The target is a heavy-metal-associated domain-containing protein from Micromonosporaceae.

Target sequence: MHEAVTYHLIVSGLSGVLDAVSVNDTLQGLPGVHHAHTSARTGRCVVDADPTTCDPQQLATALTIAGYPTEVEHP

Starting nanobody, numbered sequentially: DVQLQESGGGSVQAGGSLTLSCTASGLISSIFFTGWYRQAPGKERELIATIFINGTTNYKDSVQGRFIITRDNTGDNTKSTVTLQMNRLKPEDTAVYYCNTFQLSTRRQTWGQGTRVTVSS

Predicted starting complex, target first:
Amino acid sequence: MHEAVTYHLIVSGLSGVLDAVSVNDTLQGLPGVHHAHTSARTGRCVVDADPTTCDPQQLATALTIAGYPTEVEHP
Amino acid sequence: DVQLQESGGGSVQAGGSLTLSCTASGLISSIFFTGWYRQAPGKERELIATIFINGTTNYKDSVQGRFIITRDNTGDNTKSTVTLQMNRLKPEDTAVYYCNTFQLSTRRQTWGQGTRVTVSS
Repeated sequence: MHEAVTYHLIVSGLSGVLDAVSVNDTLQGLPGVHHAHTSARTGRCVVDADPTTCDPQQLATALTIAGYPTEVEHP
Repeated sequence: DVQLQESGGGSVQAGGSLTLSCTASGLISSIFFTGWYRQAPGKERELIATIFINGTTNYKDSVQGRFIITRDNTGDNTKSTVTLQMNRLKPEDTAVYYCNTFQLSTRRQTWGQGTRVTVSS
């Protein structure tokens, strides 16, 4: 039994919908990420993740290294 | 693929230090990050420290300032050793520690066998 949480990220550098797909694919490949949705229009990214194996700062760091500067948004 | 060898666990009194090592061999140039996880008795496995391909590190708050993750590709380009220096150990740090590597392009994870750390008061 694993509880999921929702993380919110702000992603920069999106030029269109293909970048948003790339961000989602990158996140969904990381340990502990169940789902990710990124708006190409706003750069807002919502991630459903396992909080024991996945940390929101790790997600932001992974996206930044992958070429999409990203910050954790604290709701 | 990547193969992992963990070492360095054991027993120590509170306030002491231990160093864990995780040596990766094989396709090490494909590793996107290496993470240390731990699992205490009766608890879920938790991520405590990460080092990324570009050298950036992240730490869980409970270990920040006490644990240091570093990487050394000593010898040749076919092996990479990631080290977790654990300082000012507390009984709460008692757990089995696991090394994990992640290859982004293939989405493959590799886990070490687990290394027991016991901190007695």

All structures and outcomes here are computed, not measured by experiment.

## Trial 1

The edit is Phe32 to Val in the binder's CDR1, where the ring rests on Ala62 and Ile65 of a target helix. The predicted effect is strongly negative. No reliable pose emerges, probably because valine is too short to cover this hydrophobic patch. The starting design remains the template, the best design so far.

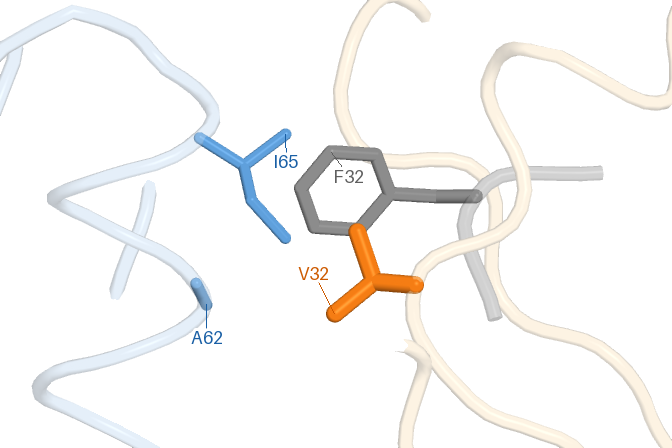
Phe32 to Val, with the old side chain gray, the new one orange, and target Ala62 and Ile65 blue. Here and below, any dashes link polar atoms that lie close in one sampled model; the text counts only contacts that most of the models share.

## Trial 2

Phe33 to Leu in CDR1 comes with Arg107 to Lys in CDR3. Phe33 touches target Pro31, while Arg107 meets target Gly29 and hydrogen-bonds to the Asp25 backbone. The calculation strongly disfavors the pair. It finds no dependable pose, and neither edit can be blamed individually.

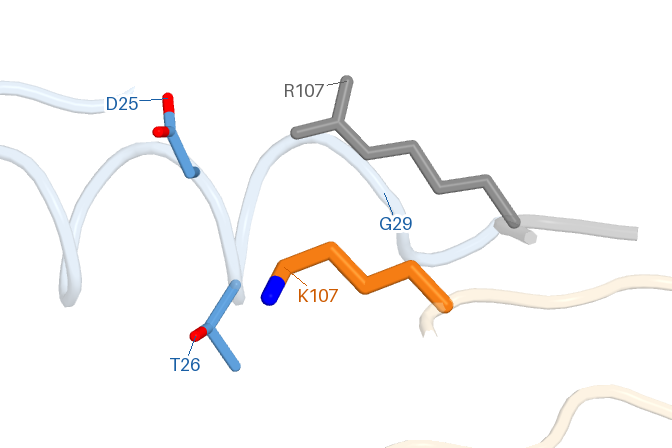
Arg107 to Lys near target Asp25, Thr26 and Gly29.

## Trial 3

Gln109 to Tyr changes a CDR3 residue lying against target Pro31. The result is a predicted loss. Tyrosine still touches Pro31, so the contacts leave the loss unexplained.

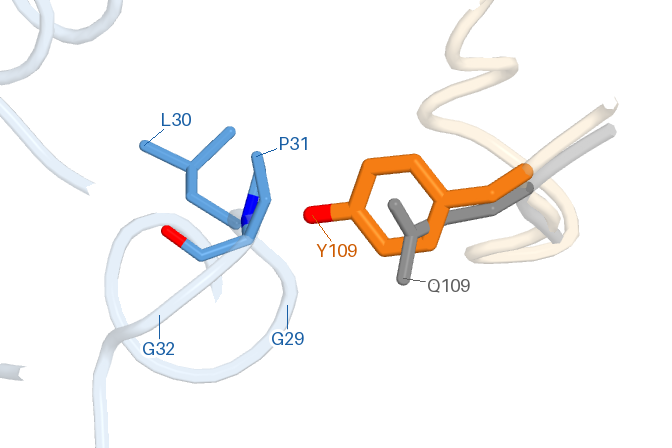
Gln109 to Tyr beside target Gly29 through Gly32.

## Trial 4

This trial combines Thr56 to Lys and Asn58 to Thr in CDR2 with Asn100 to Leu and Phe102 to Val in CDR3. Thr56 touches target Thr61, both asparagines only graze the target, and Phe102 covers target Gly29, Leu30 and Pro31. By the model, the variant is less likely to bind. Lys56 and Thr58 meet target Thr61, while Leu100 and Val102 meet only target Pro31. Losing the ring's broad coverage is one possible cause.

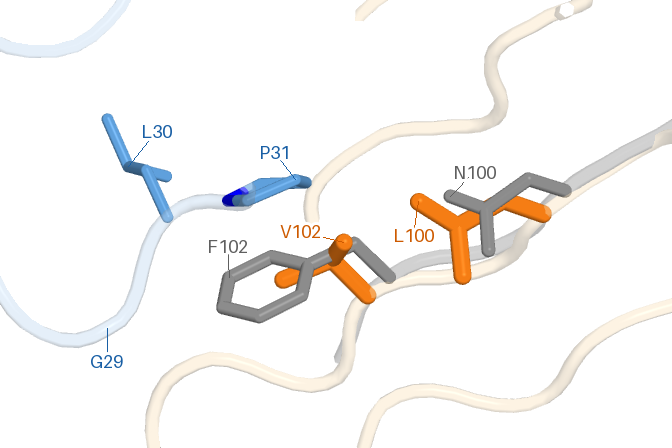
Phe102 to Val and Asn100 to Leu, with target Gly29, Leu30 and Pro31.

## Trial 5

The edits are Phe33 to Met, Phe52 to Leu, Asn58 to Asp and Arg107 to Glu. Phe52, in CDR2, spans target Gln58, Thr61, Ala62 and Ile65, a helix that Asn58 skims. Phe33 and Arg107 contact target Pro31 and Asp25, respectively. The predicted loss is large, with no credible pose. Removing Phe52's ring could contribute, as could placing glutamate near acidic Asp25.

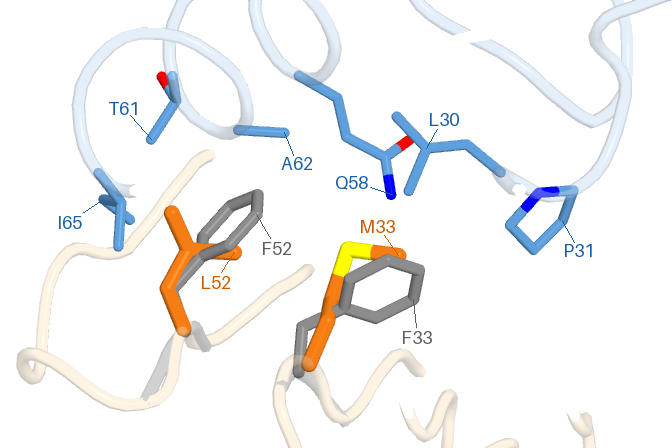
Phe52 to Leu and Phe33 to Met laid onto the template's pose, with target Pro31, Gln58, Ala62 and Ile65.

## Trial 6

Ile28 to Val, in CDR1, joins Asn58 to Ile, Leu104 to Arg and Arg107 to Lys. Ile28 has no stable contact and Asn58 only glancing ones, while CDR3's Leu104 touches target Thr26 and Arg107 bonds to target Asp25. The set is predicted to be deleterious. Ile58 reaches target Gln57 and Thr61, Arg104 shifts to target Ala66, and Lys107 touches Asp25 without the hydrogen bond. The individual effects cannot be separated.

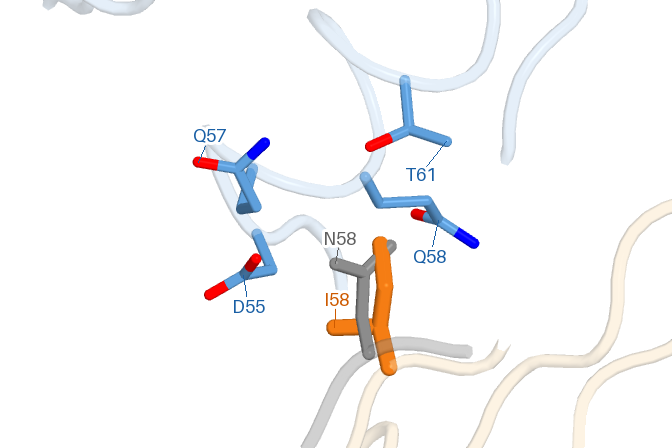
Asn58 to Ile near target Asp55, Gln57, Gln58 and Thr61.

## Trial 7

Phe52 to Leu is tested alone, at the position facing target Gln58, Thr61, Ala62 and Ile65. The model finds this variant much less likely to bind and cannot place it reliably. Hydrophobicity alone seems insufficient, and the helix probably needs phenylalanine's broad, flat face.

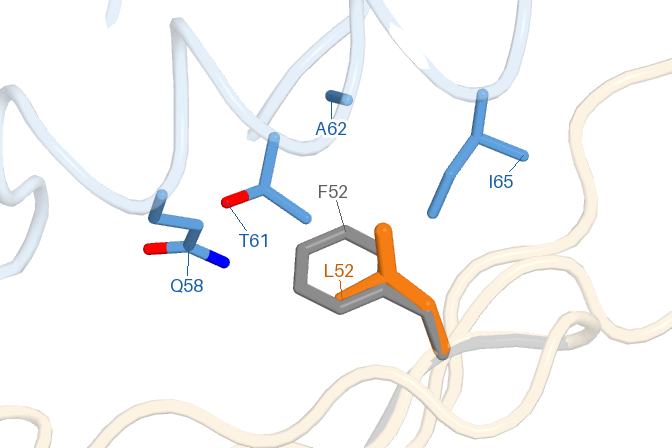
Phe52 to Leu laid onto the template's pose, against target Gln58, Thr61, Ala62 and Ile65.

## Trial 8

Phe33 to Pro and Phe102 to Tyr alter rings that both touch target Pro31. The predicted effect is strongly negative, and no convincing complex forms. Proline may distort CDR1, or tyrosine's hydroxyl may be buried without a partner.

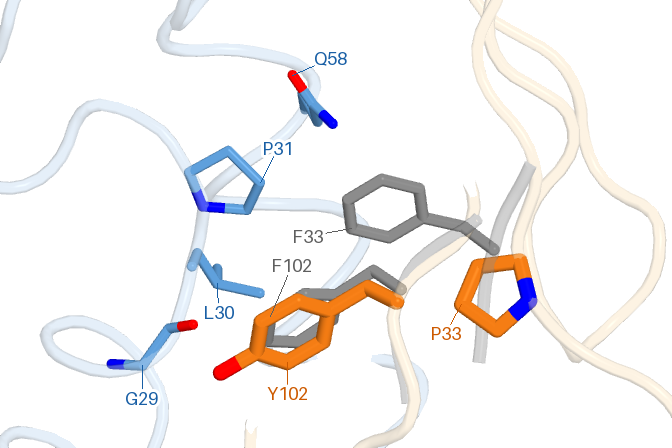
Phe102 to Tyr and Phe33 to Pro laid onto the template's pose, with target Gly29, Leu30, Pro31 and Gln58.

## Trial 9

Phe102 to Trp enlarges the ring over target Gly29, Leu30 and Pro31. The calculation disfavors it. Tryptophan reaches target Thr26 and hydrogen-bonds to the Gly29 backbone, but leaves Pro31. Phenylalanine's fit may matter more here than an added hydrogen bond.

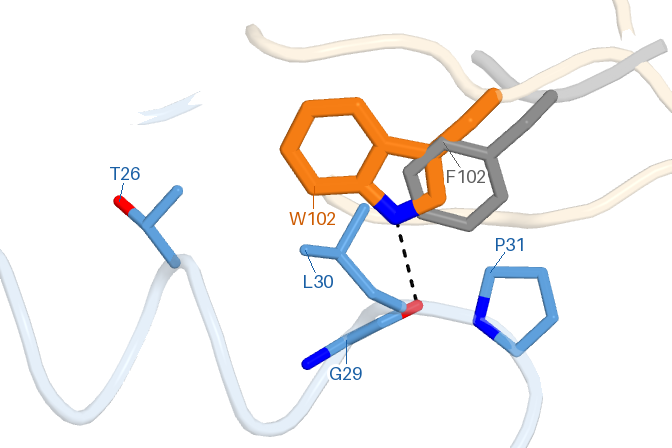
Phe102 to Trp with target Thr26, Gly29, Leu30 and Pro31.

## Trial 10

Asn58 to Tyr is paired with Arg107 to Lys. Asn58 skims target Gln57, Gln58 and Thr61, and Arg107 bonds to the target's Asp25 backbone. This is a predicted gain, and both edits enter the template. Tyr58 lies against target Asp55 and hydrogen-bonds to it, while Lys107 rests on target Asp25 and Thr26. Tyrosine's longer reach is a plausible reason, though neither edit is isolated.

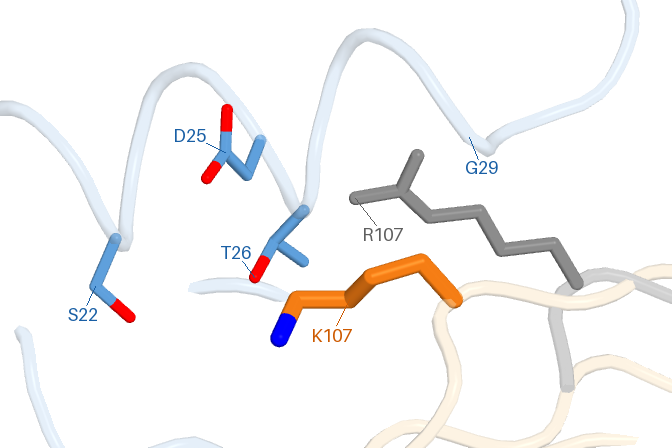
Arg107 to Lys alongside target Ser22, Asp25, Thr26 and Gly29.

## Trial 11

The edits are Asn54 to Asp, Phe102 to Trp, Lys107 to Leu and Gln109 to Pro. In this template, CDR2's Asn54 touches target Ile65, Phe102 covers target Gly29 and Leu30, and Lys107 meets target Asp25 and Thr26. Gln109 hydrogen-bonds to the Gly29 backbone. The combination is predicted to be deleterious. Most packing persists and Trp102 bonds to Gly29, but Pro109 hardly reaches the target. Proline cannot donate glutamine's hydrogen bond, which may contribute.

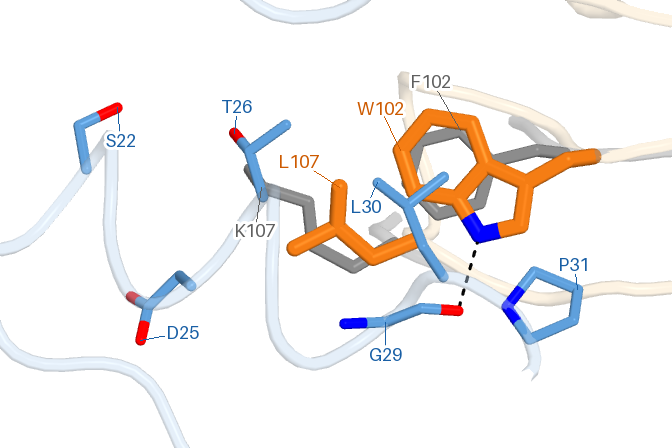
Phe102 to Trp and Lys107 to Leu near target Asp25, Thr26, Gly29 and Leu30.

## Trial 12

Gln109 to Ile replaces an amide that bonds to target Gly29 and touches Pro31. By the model, binding becomes less likely. Isoleucine keeps the Pro31 contact without the hydrogen bond, and binder framework residues Tyr37 and Trp111 lose touch with Pro31. Either change could explain the result.

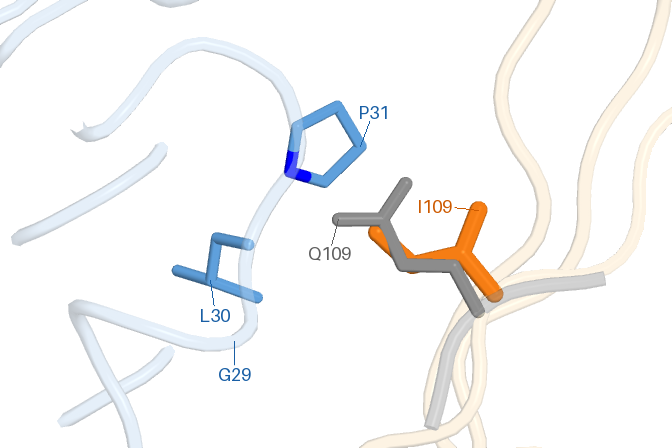
Gln109 to Ile with target Gly29, Leu30 and Pro31.

## Trial 13

Phe33 to Leu changes a ring that now rests on target Leu30. The predicted effect is positive, and Leu33 joins the template. Leucine only brushes Leu30, so added contact does not explain the gain. A smaller side chain may let its neighbors settle better.

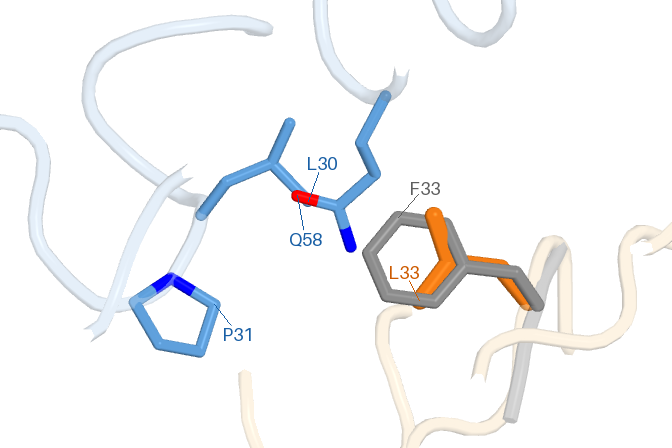
Phe33 to Leu near target Leu30, Pro31 and Gln58.

## Trial 14

Ile53 to Phe enlarges a CDR2 residue that grazes target Ile65. The predicted loss is large. The new ring sits on Ile65, but binder Leu104 loses contact with target Ala66, suggesting that the bulk disturbs packing along this helix.

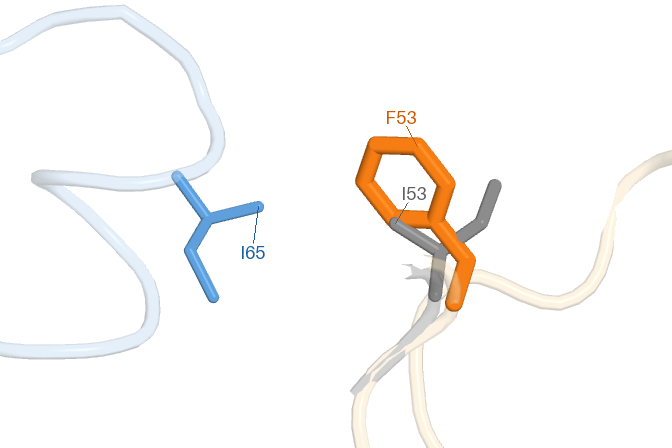
Ile53 to Phe beside target Ile65.

## Trial 15

Phe32 to Trp and Phe52 to His change the rings sharing target Ala62 and Ile65. The calculation strongly disfavors the variant and yields no trustworthy pose. Tryptophan may be too large for this patch, or histidine too polar.

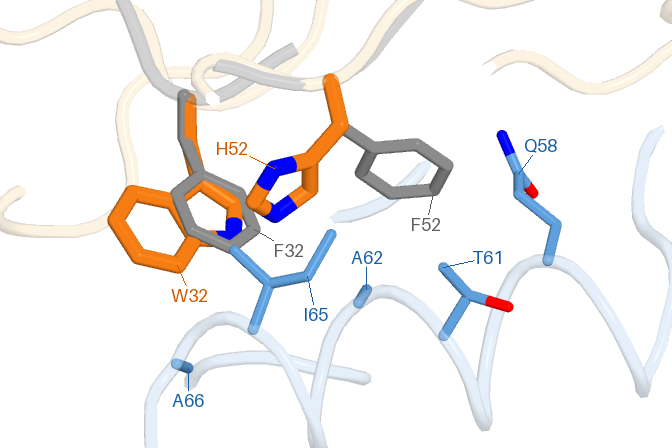
Phe52 to His and Phe32 to Trp laid onto the template's pose, with target Thr61, Ala62, Ile65 and Ala66.

## Trial 16

Leu33 to Met, Asn54 to Asp, Tyr58 to Leu and Gln109 to Ile come together. Leu33 brushes target Leu30, Asn54 touches target Ile65, and Tyr58 and Gln109 hydrogen-bond to target Asp55 and Gly29, respectively. The set is predicted to be beneficial and becomes the template.

Met33 reaches target Pro31 and Gln58, and Leu58 lies along target Gln57, Gln58 and Thr61. Asp54 and Ile109 stay against target Ile65 and Pro31. In the binder framework, Tyr37 and Arg45 gain hydrogen bonds to target Thr53, while Leu47 loses its backbone bond to target Thr52. Since Ile109 alone was disfavored earlier, the gain probably reflects the other edits or their combined repacking.

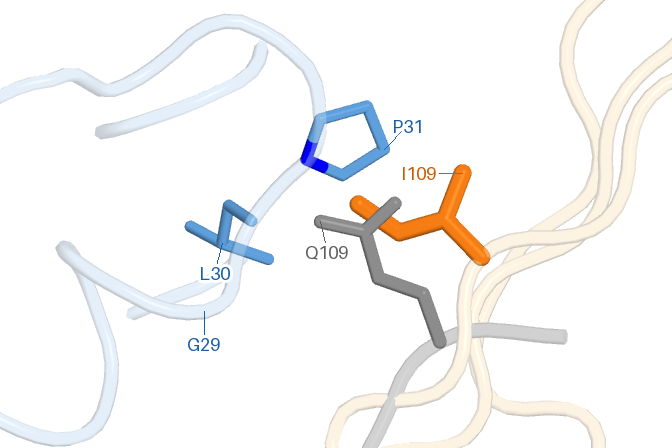
Gln109 to Ile facing target Gly29, Leu30 and Pro31.

## Trial 17

The edits are Met33 to Phe, Leu58 to Ile, Lys107 to Gly and Ile109 to Pro. Met33 and Leu58 share target Gln58, Lys107 touches target Gly29, and Ile109 meets target Pro31. By the model, this variant is far less likely to bind. Pro109 keeps its contact, but Phe33 and Ile58 miss Gln58 and Gly107 scarcely reaches Gly29. Framework hydrogen bonds rearrange, and binder Glu44 approaches target Asp50. Poorer packing and charge repulsion may both contribute.

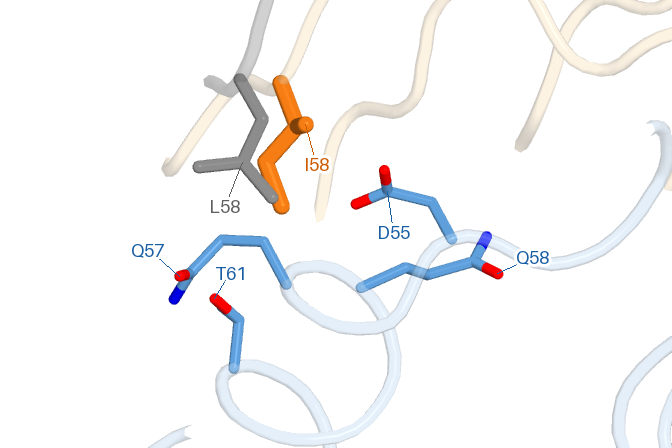
Leu58 to Ile with target Asp55, Gln57, Gln58 and Thr61.

## What the target wants

The best design comes from trial 16 and is, by the model, far more likely to bind than the start. It carries Phe33 to Met, Asn54 to Asp, Asn58 to Leu, Arg107 to Lys and Gln109 to Ile.

Final sequence: DVQLQESGGGSVQAGGSLTLSCTASGLISSIFMTGWYRQAPGKERELIATIFIDGTTLYKDSVQGRFIITRDNTGDNTKSTVTLQMNRLKPEDTAVYYCNTFQLSTKRITWGQGTRVTVSS

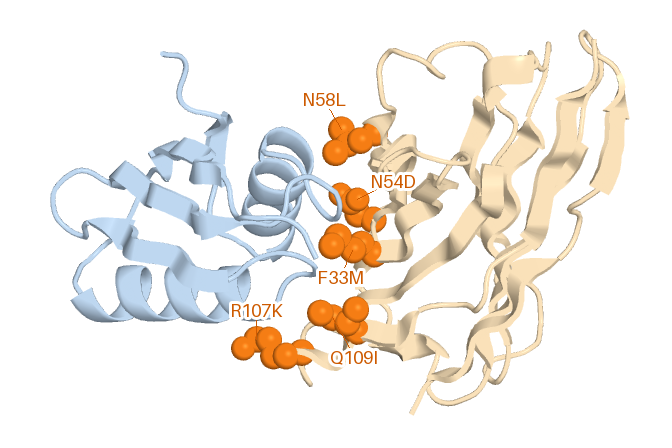
The final complex, with the target pale blue, the binder pale orange and side chains differing from the start as orange spheres.

The predictions favor phenylalanine at binder positions 32 and 52, against the target helix around Ala62 and Ile65, and at 102, over target Gly29 to Pro31. Single edits support each of these. In the later templates, position 33 favors a nonaromatic hydrophobe, leucine or methionine. Tyr58 or Leu58, Asp54, Lys107 and Ile109 are supported only in combinations. The binder framework contributes too, with Tyr37, Glu44, Arg45, Leu47 and Trp111 holding the target loop from Thr52 to Cys54.

The calculations argue against resizing the key phenylalanines or adding bulk at position 53. Proline at 33 or 109 also looks risky, though it appears only alongside other edits. An extra contact or hydrogen bond does not ensure a predicted gain when existing packing is lost.